# Fitting a nanobody to a phage P4-associated integrase

The target is a phage P4-associated integrase from Enterobacterales, possibly just one domain of it. The binding site spans a short strand, an adjoining loop, helical surfaces and the tail that ends the chain.

Target sequence: MPLNDMQIRRAKPEAKAYTLGDGQGLSLLIEPNGSKSWRFRYRFAGKPKMISLGVYPTITVADARSRRDDARKLVAEGKNPSEVRKEQKLAL

The binder is a 116-residue nanobody, which starts as: EVQLVESGGGLVQPGRSLTLSCAASGFTVRFDVMGWYRQAPGKQRELVAAIDSTGTKYADSVKGRFTISRDNAKNSIYLQMNSLRPEDTALYYCAAQRDLGTKLYWGQGTQVTVSS

Modelled complex:
């Protein structure tokens, strides 16, 4: 079940880090210090992988979903999102 | 749809300064890399400056004279152009790329003319 904005805004830090899932590999990580960050989990070459998609609220849920969808497209094309990201730094 | 809107171009004398601005409008996605290109008449478009979360990059011809900066809250970048020279005359384009995206987004350009 996708996250709504109320769930994200009202998520409180706890003694240990926890996640709230949005689906299709996207989740929000809530750390004890109150940081809320987007994670994308995927499989590549048979192995589980994970990358960060930014920090809430700077990166909204809509932005995170768009980044997740871009990453999912790369995986479907046989490309590893983490390597594509590495290639793109200051590459304009 | 996503648009990049440049402003701040104009006609200036050599040795003077201009500040260009580029704002992203009509979109919900932040760009991870943004930058400036320029194209003089009859020449190929060339990178002038770029910025991301790790740093900045400049063409050798503008180092020490131009400074790129970014305001993440406004999803905007700026180009401070000091000590302008006639060879800086060009149409200046804002360019942007999303993290993990393959498409490069372009603005319409703003003209900078450096002439006596």
């Amino acid at each position: 079940m996708p996250l709504n904005d109320m769930q994200i805004r009202r998520a409180k830090p706890e003694a240990k880090a926890y996640t709230l899932g949005d689906g299709q590999g996207l989740s929000l990580l809530i750390e004890p210090n109150g940081s809320k960050s987007w994670r994308f989990r995927y499989r590549f070459a048979g192995k589980p992988k994970m990358i960060s998609l930014g920090v809430y609220p700077t990166i909204t849920v809509a932005d995170a979903r768009s980044r997740r969808d871009d990453a999912r497209k790369l995986v479907a094309e046989g490309k590893n999102p983490s390597e594509v990201r590495k290639e793109q730094k200051l590459a304009l | 749809e996503v648009q990049l809107v440049e402003s701040g171009g104009g006609l200036v004398q050599p040795g003077r300064s201009l500040t260009l601005s580029c704002a992203a409008s009509g979109f919900t996605v932040r760009f991870d890399v943004m930058g400036w290109y320029r194209q003089a008449p009859g020449k190929q478009r060339e990178l002038v400056a770029a910025i991301d979360s790790t740093g900045t990059k400049y063409a050798d011809s503008v180092k020490g004279r131009f400074t790129i900066s970014r305001d993440n809250a406004k999803n905007s970048i700026y180009l401070q152009m000091n000590s302008l020279r006639p060879e800086d005359t060009a149409l200046y384009y804002c360019a942007a790329q999303r993290d993990l995206g393959t498409k490069l987004y372009w603005g319409q350009g703003t003209q900078v003319t450096v002439s006596s």

Every structure and outcome here comes from prediction, not from measurement. Numbering runs sequentially along each chain, without an antibody scheme. Each candidate mutates the template, meaning the best binder so far, and is compared with it.

## CDR2 at the tail, CDR1 at a helix

The first candidate pairs Ile51Leu with Asp52Phe, and as modeled it appears to impair binding. In the template's CDR2 loop, Ile51 only grazes target Leu90, while Asp52 rests against that leucine and hydrogen-bonds to its backbone. Phenylalanine cannot make that bond, a plausible cost, but the candidate has no reliable pose and the two mutations cannot be separated.

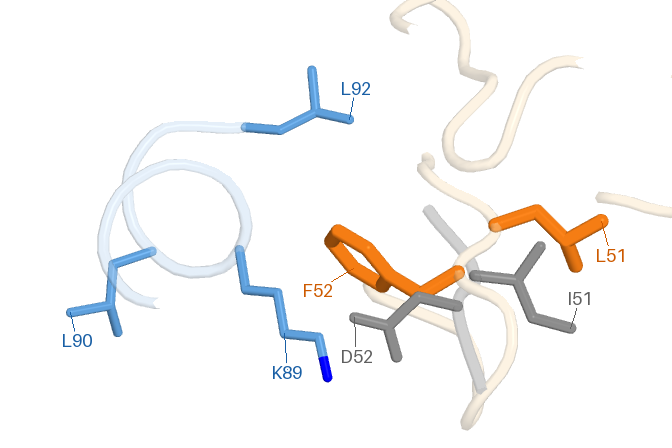
Asp52Phe and Ile51Leu near target Lys89, Leu90 and Leu92, with old side chains gray, new ones orange and target residues blue. Here and below, any dashes link polar atoms that lie close in one sampled model; the text goes by what most predictions agree on, which may be fewer bonds.

Predicted affinity for the Asp32Trp variant goes down. Asp32, in CDR1, forms a salt bridge with target Arg67. Tryptophan replaces the negative charge with a large neutral ring, which may be why no convincing complex emerges.

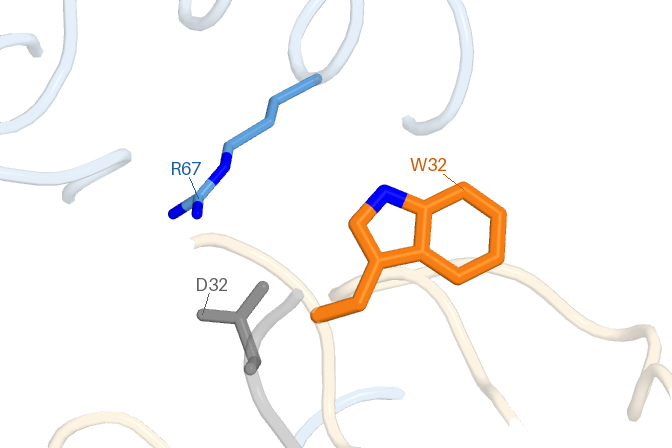
Asp32Trp beside target Arg67.

## CDR3 between the helices and the tail

The bottom line on Gln97Arg is much better predicted binding. The CDR3 glutamine only brushes target Gln88 and Leu92. Arginine lies against target Gln88, hydrogen-bonds to its side chain and backbone, and also bonds to the backbone of Ala91. Its length and multiple hydrogen-bond donors probably suit the carbonyls exposed where the helix ends. This candidate becomes the template.

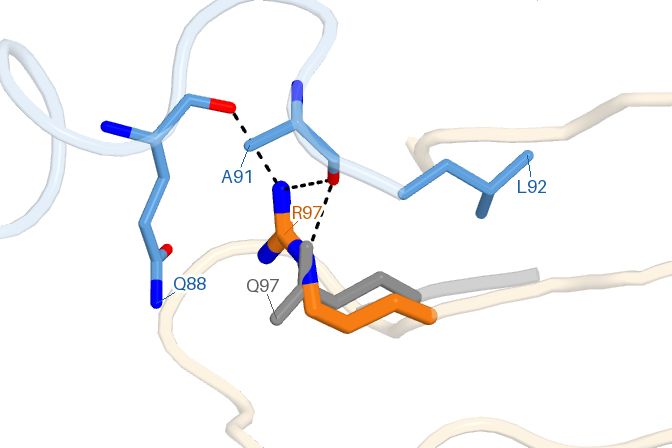
Gln97Arg with target Gln88, Ala91 and Leu92.

Leu100Trp with Leu104Phe is expected to weaken the complex greatly. The binder's Leu100 sits in a largely hydrophobic pocket formed by target Ala71, Leu74, Pro81, Val84 and Arg85, while its CDR3 neighbor Leu104 leans on target Leu92. The double mutant cannot be placed with confidence, perhaps because one or both rings are too bulky.

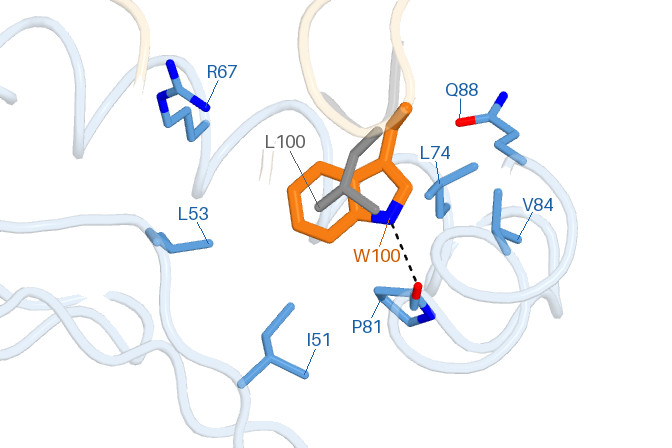
Leu100Trp among target residues including Leu74, Pro81 and Val84.

If Lys57Leu and Arg98Glu are introduced, the computed verdict is severe impairment. Lys57, in CDR2, touches target Leu90 and hydrogen-bonds to its backbone. Arg98, in CDR3, bonds to target Ser66 and lies against the like-charged Arg67. Glutamate might seem a better neighbor for that arginine, but target Asp63 and Asp70 are also near and could repel it. No dependable pose is available to check.

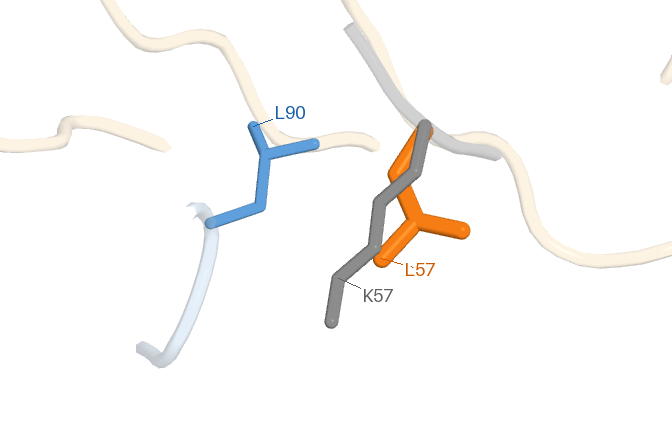
Lys57Leu near target Leu90, with the variant laid onto the template's pose.

Next, Lys57Leu is modeled with Arg98Gln, and binding appears to suffer. Leu57 loses the bond to target Leu90, and Gln98 bonds to target Asp63 instead of Ser66. The penalty is smaller than for the previous candidate, which differs only at position 98, so a neutral amide seems better tolerated there than an acid.

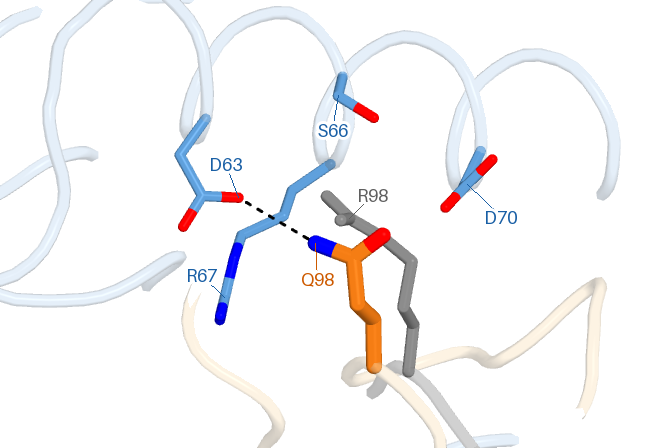
Arg98Gln with target Asp63, Ser66, Arg67 and Asp70.

Predicted affinity falls for Asp99Gly. This CDR3 aspartate forms a salt bridge with target Arg85, whereas glycine only skims target Arg67 and Gln88. Losing the charge pair is the likely cost, and glycine may also loosen the loop.

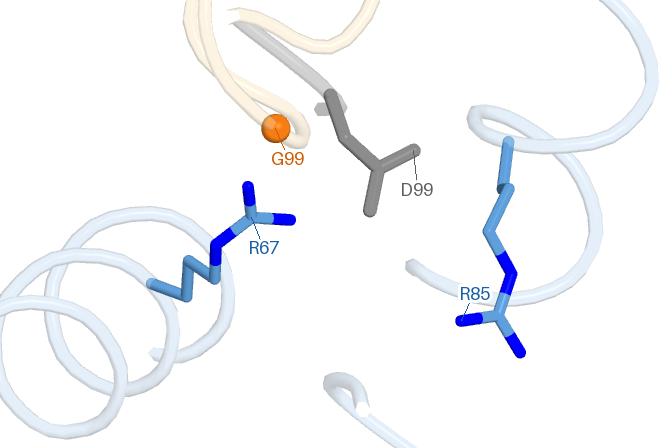
Asp99Gly near target Arg67 and Arg85.

## Around target Leu90, Ile59 and the pocket

For Asp52Tyr, the upshot is far poorer predicted binding. Tyrosine gives up the aspartate's bond to the backbone of target Leu90 and finds no lasting contact of its own. The binder shifts, and its Lys57 also lets go of Leu90. This single mutation suggests that a small polar residue at 52 helps its neighbors stay in place.

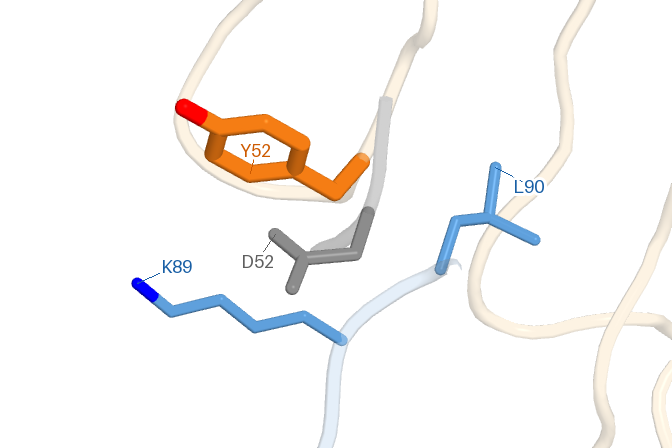
Asp52Tyr beside target Lys89 and Leu90.

Thr28Gln together with Leu100Tyr is expected to leave the complex much weaker. In the template, Thr28 of CDR1 rests on target Thr58 and Ile59, and Leu100 occupies the pocket. The candidate yields no trustworthy pose. A large ring with a polar tip may fit the pocket poorly, though the change at 28 could contribute.

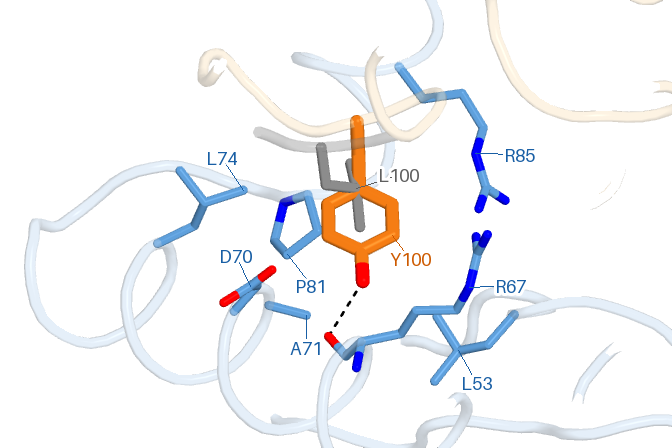
Leu100Tyr among target residues including Ala71, Leu74, Pro81 and Arg85.

If Thr54Ser is introduced, the prediction is essentially no change. Either side chain at this CDR2 position lies against target Lys89, so threonine's extra methyl group seems dispensable. The template keeps Thr54.

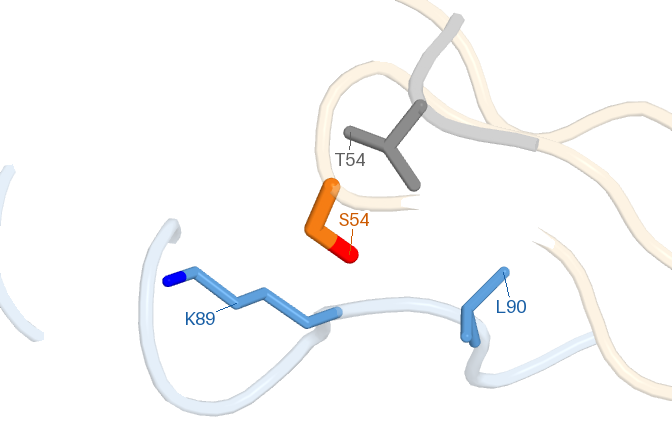
Thr54Ser next to target Lys89 and Leu90.

Modeling Thr28Ser with Asp52Trp points to a large loss of binding. Ser28 keeps only a faint hold on target Thr58 and Ile59. Trp52 does settle against target Lys89 and Leu90, but the bonds from binder positions 52 and 57 to the Leu90 backbone both disappear. Added bulk seems a poor substitute for them, although neither mutation is isolated here.

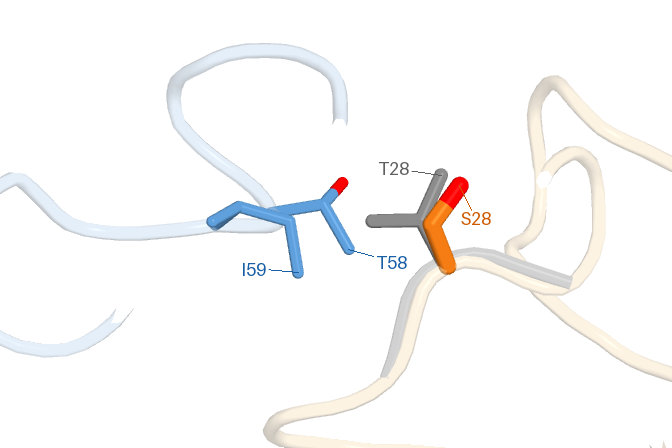
Thr28Ser by target Thr58 and Ile59, with the old binder laid onto the new pose.

Predicted affinity drops sharply for Asp32Glu plus Asp99Trp. Glu32 preserves the salt bridge to target Arg67. Trp99 spreads across target Ile51, Leu53, Arg67 and Arg85, but cannot pair with the charge of Arg85. Given the glycine result, position 99 is the likelier culprit, despite its broader contact.

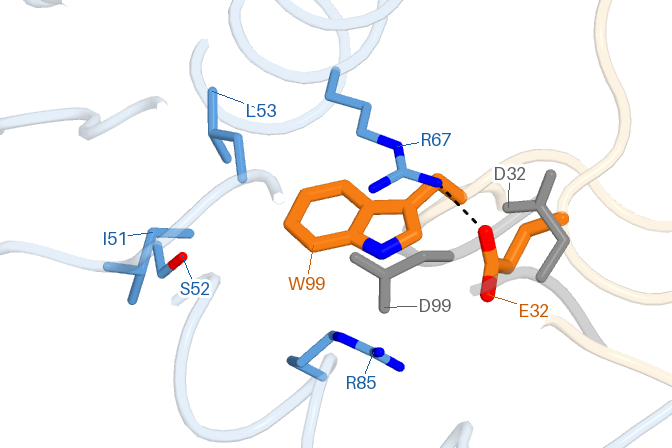
Asp99Trp and Asp32Glu with target Ile51, Ser52, Leu53, Arg67 and Arg85.

The net result of Arg30Ser with Thr56Tyr is greatly improved predicted binding. Direct contacts explain little. In CDR1, Arg30 has no stable partner in the template, and serine merely brushes target Thr58. In CDR2, position 56 grazes target Leu90 both before and after.

Elsewhere, binder Phe31 gains contact with target Arg67, and binder Leu47 meets target Leu92 as binder Ala95 leaves it. The benefit may therefore be indirect, and neither mutation can claim it alone. Both carry forward into the new template.

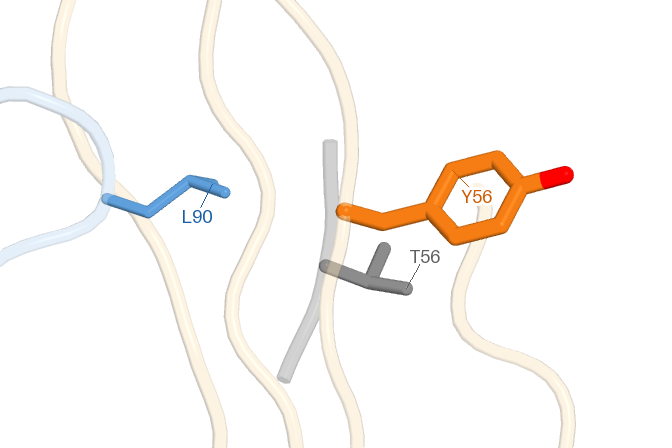
Thr56Tyr near target Leu90.

Thr28Ser combined with Leu100Phe is expected to weaken the complex substantially. Ser28 still touches target Ile59. Phe100 stays in the pocket and reaches target Ile51 and Leu53, but loses Val84, while binder Phe31 slips off target Ile59 and Arg67. All three aromatic replacements at 100 fare badly, suggesting that leucine's shape fits better, though each comes with a second mutation.

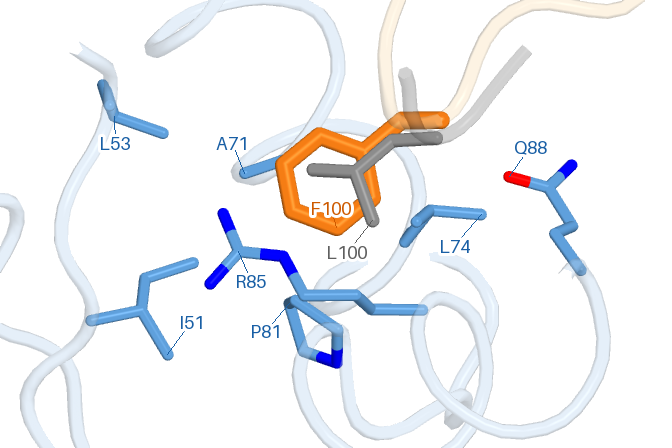
Leu100Phe among target residues including Ile51, Leu53, Leu74 and Pro81.

## Around target Gln88 and Leu92

If Arg97Asn is introduced, the modeled verdict is heavy impairment. The template's arginine hydrogen-bonds to target Gln88 and Ala91, and with asparagine no credible pose remains. Asparagine can donate hydrogen bonds too, but is probably too short to span these partners.

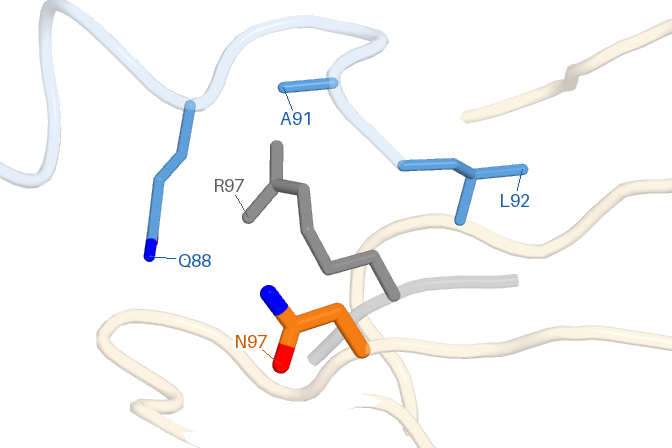
Arg97Asn with target Gln88, Ala91 and Leu92.

Phe31Met is modeled alongside Arg97Tyr, and the pair appears to damage binding badly. Phe31, in CDR1, covers target Leu53, Gly54, Ile59 and Arg67, whereas methionine makes only glancing contacts. Tyr97 leans on target Leu92 but loses the arginine's hydrogen bonds, and framework Tyr37 of the binder loses its bond to the Leu92 backbone. Either mutation could account for the decline.

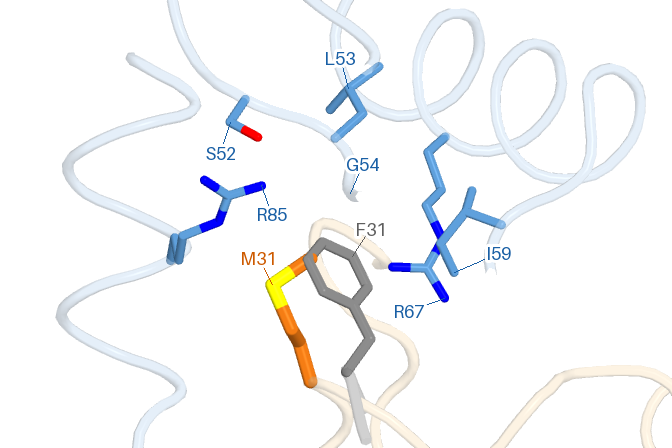
Phe31Met facing target residues including Leu53, Gly54, Ile59 and Arg67.

Predicted affinity for Val33Tyr stays about the same. The CDR1 valine contacts target Leu90 and Leu92, while tyrosine contacts target Gln88 and Lys89 instead. Binder Leu47 also parts from Leu92. The exchange looks roughly even, and the template keeps valine.

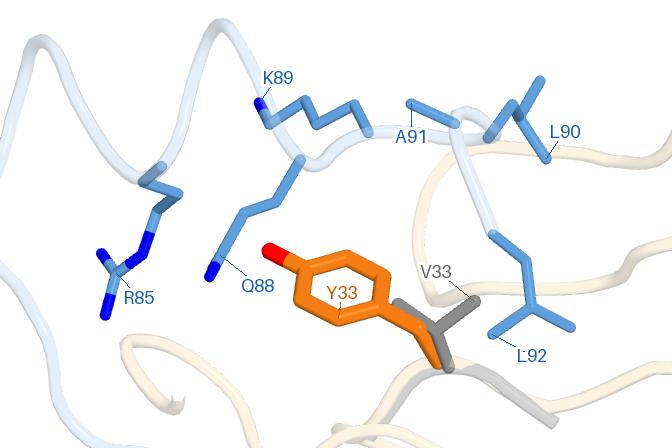
Val33Tyr alongside target Arg85 and Gln88 through Leu92.

Asp99Gln comes out with poorer predicted binding. Glutamine still reaches target Arg85, but through a neutral hydrogen bond in place of the salt bridge. With no contact changes elsewhere, this is the cleanest sign that the negative charge itself matters.

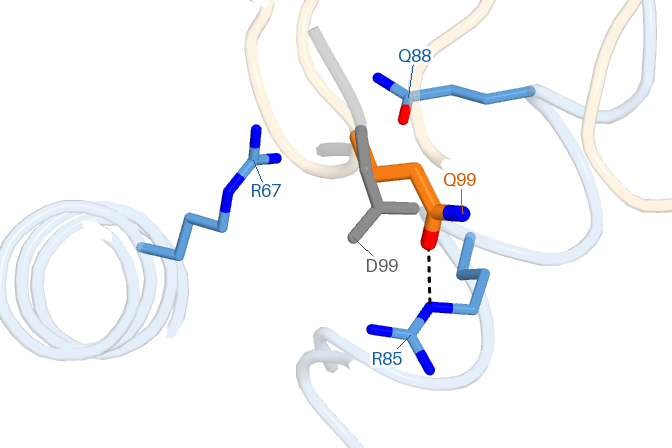
Asp99Gln near target Arg67, Arg85 and Gln88.

Lys57Tyr with Ala96Leu is expected to make the complex far weaker. Tyr57 hardly reaches target Leu90 and loses the lysine's backbone bond, while CDR3 position 96 only skims target Leu92 with either side chain. Binder Phe31 loses target Arg67, and binder Leu100 loses target Val84. The missing bond, crowding from the new leucine, or both may be responsible.

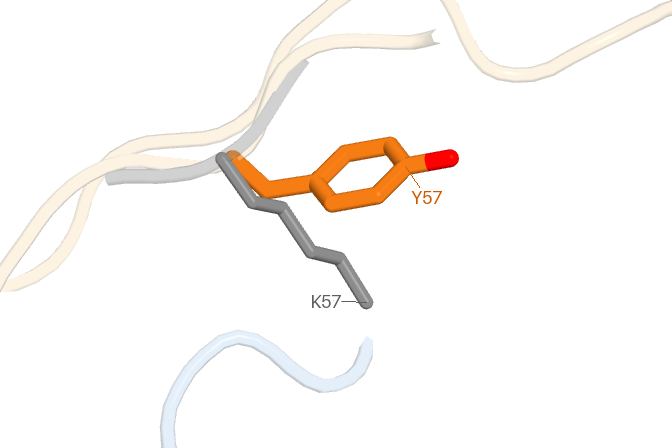
Lys57Tyr, with the old binder laid onto the new pose and no target residue near enough to draw.

## What this target wants from a binder

The best design carries Arg30Ser, Thr56Tyr and Gln97Arg. It is predicted to bind far better than the start, with a confidently modeled interface.

Final sequence: EVQLVESGGGLVQPGRSLTLSCAASGFTVSFDVMGWYRQAPGKQRELVAAIDSTGYKYADSVKGRFTISRDNAKNSIYLQMNSLRPEDTALYYCAARRDLGTKLYWGQGTQVTVSS

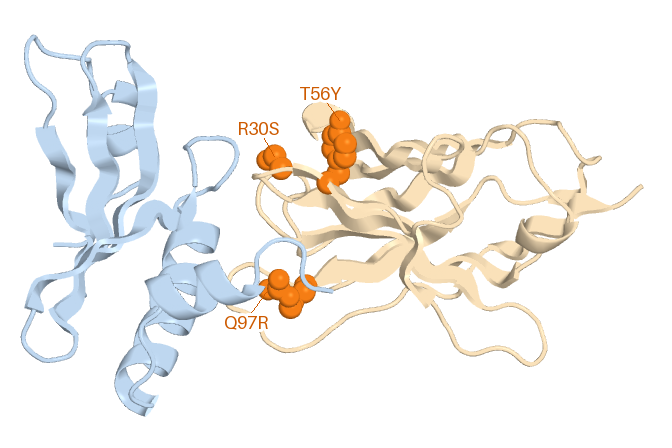
The final complex, with the target pale blue, the binder pale orange and side chains that differ from the start as orange spheres.

Along the target's tail, the predictions favor polar side chains that reach its backbone: a long arginine at binder position 97 for Gln88 and Ala91, and Asp52 and Lys57 for Leu90. The binder's Val33, Tyr37, Leu47 and Leu104 surround target Leu92, with Tyr37 adding a backbone bond.

Across the helices and strand, they favor acids at binder positions 32 and 99, opposite target Arg67 and Arg85, along with leucine at 100 in the pocket and phenylalanine at 31 over target Leu53 and Ile59. Binder Ser30 and Tyr56 are favored as a pair, for unclear reasons, while serine at 54 and tyrosine at 33 are tolerated.

The predictions argue against aromatic rings at binder positions 52 and 100, an acid at 98, a neutral residue at 99, and replacing Arg97. The warnings about 52, 97 and 99 are firmest, because single mutations support them. On this surface, a larger side chain is generally a poor trade if it costs a salt bridge or a backbone hydrogen bond.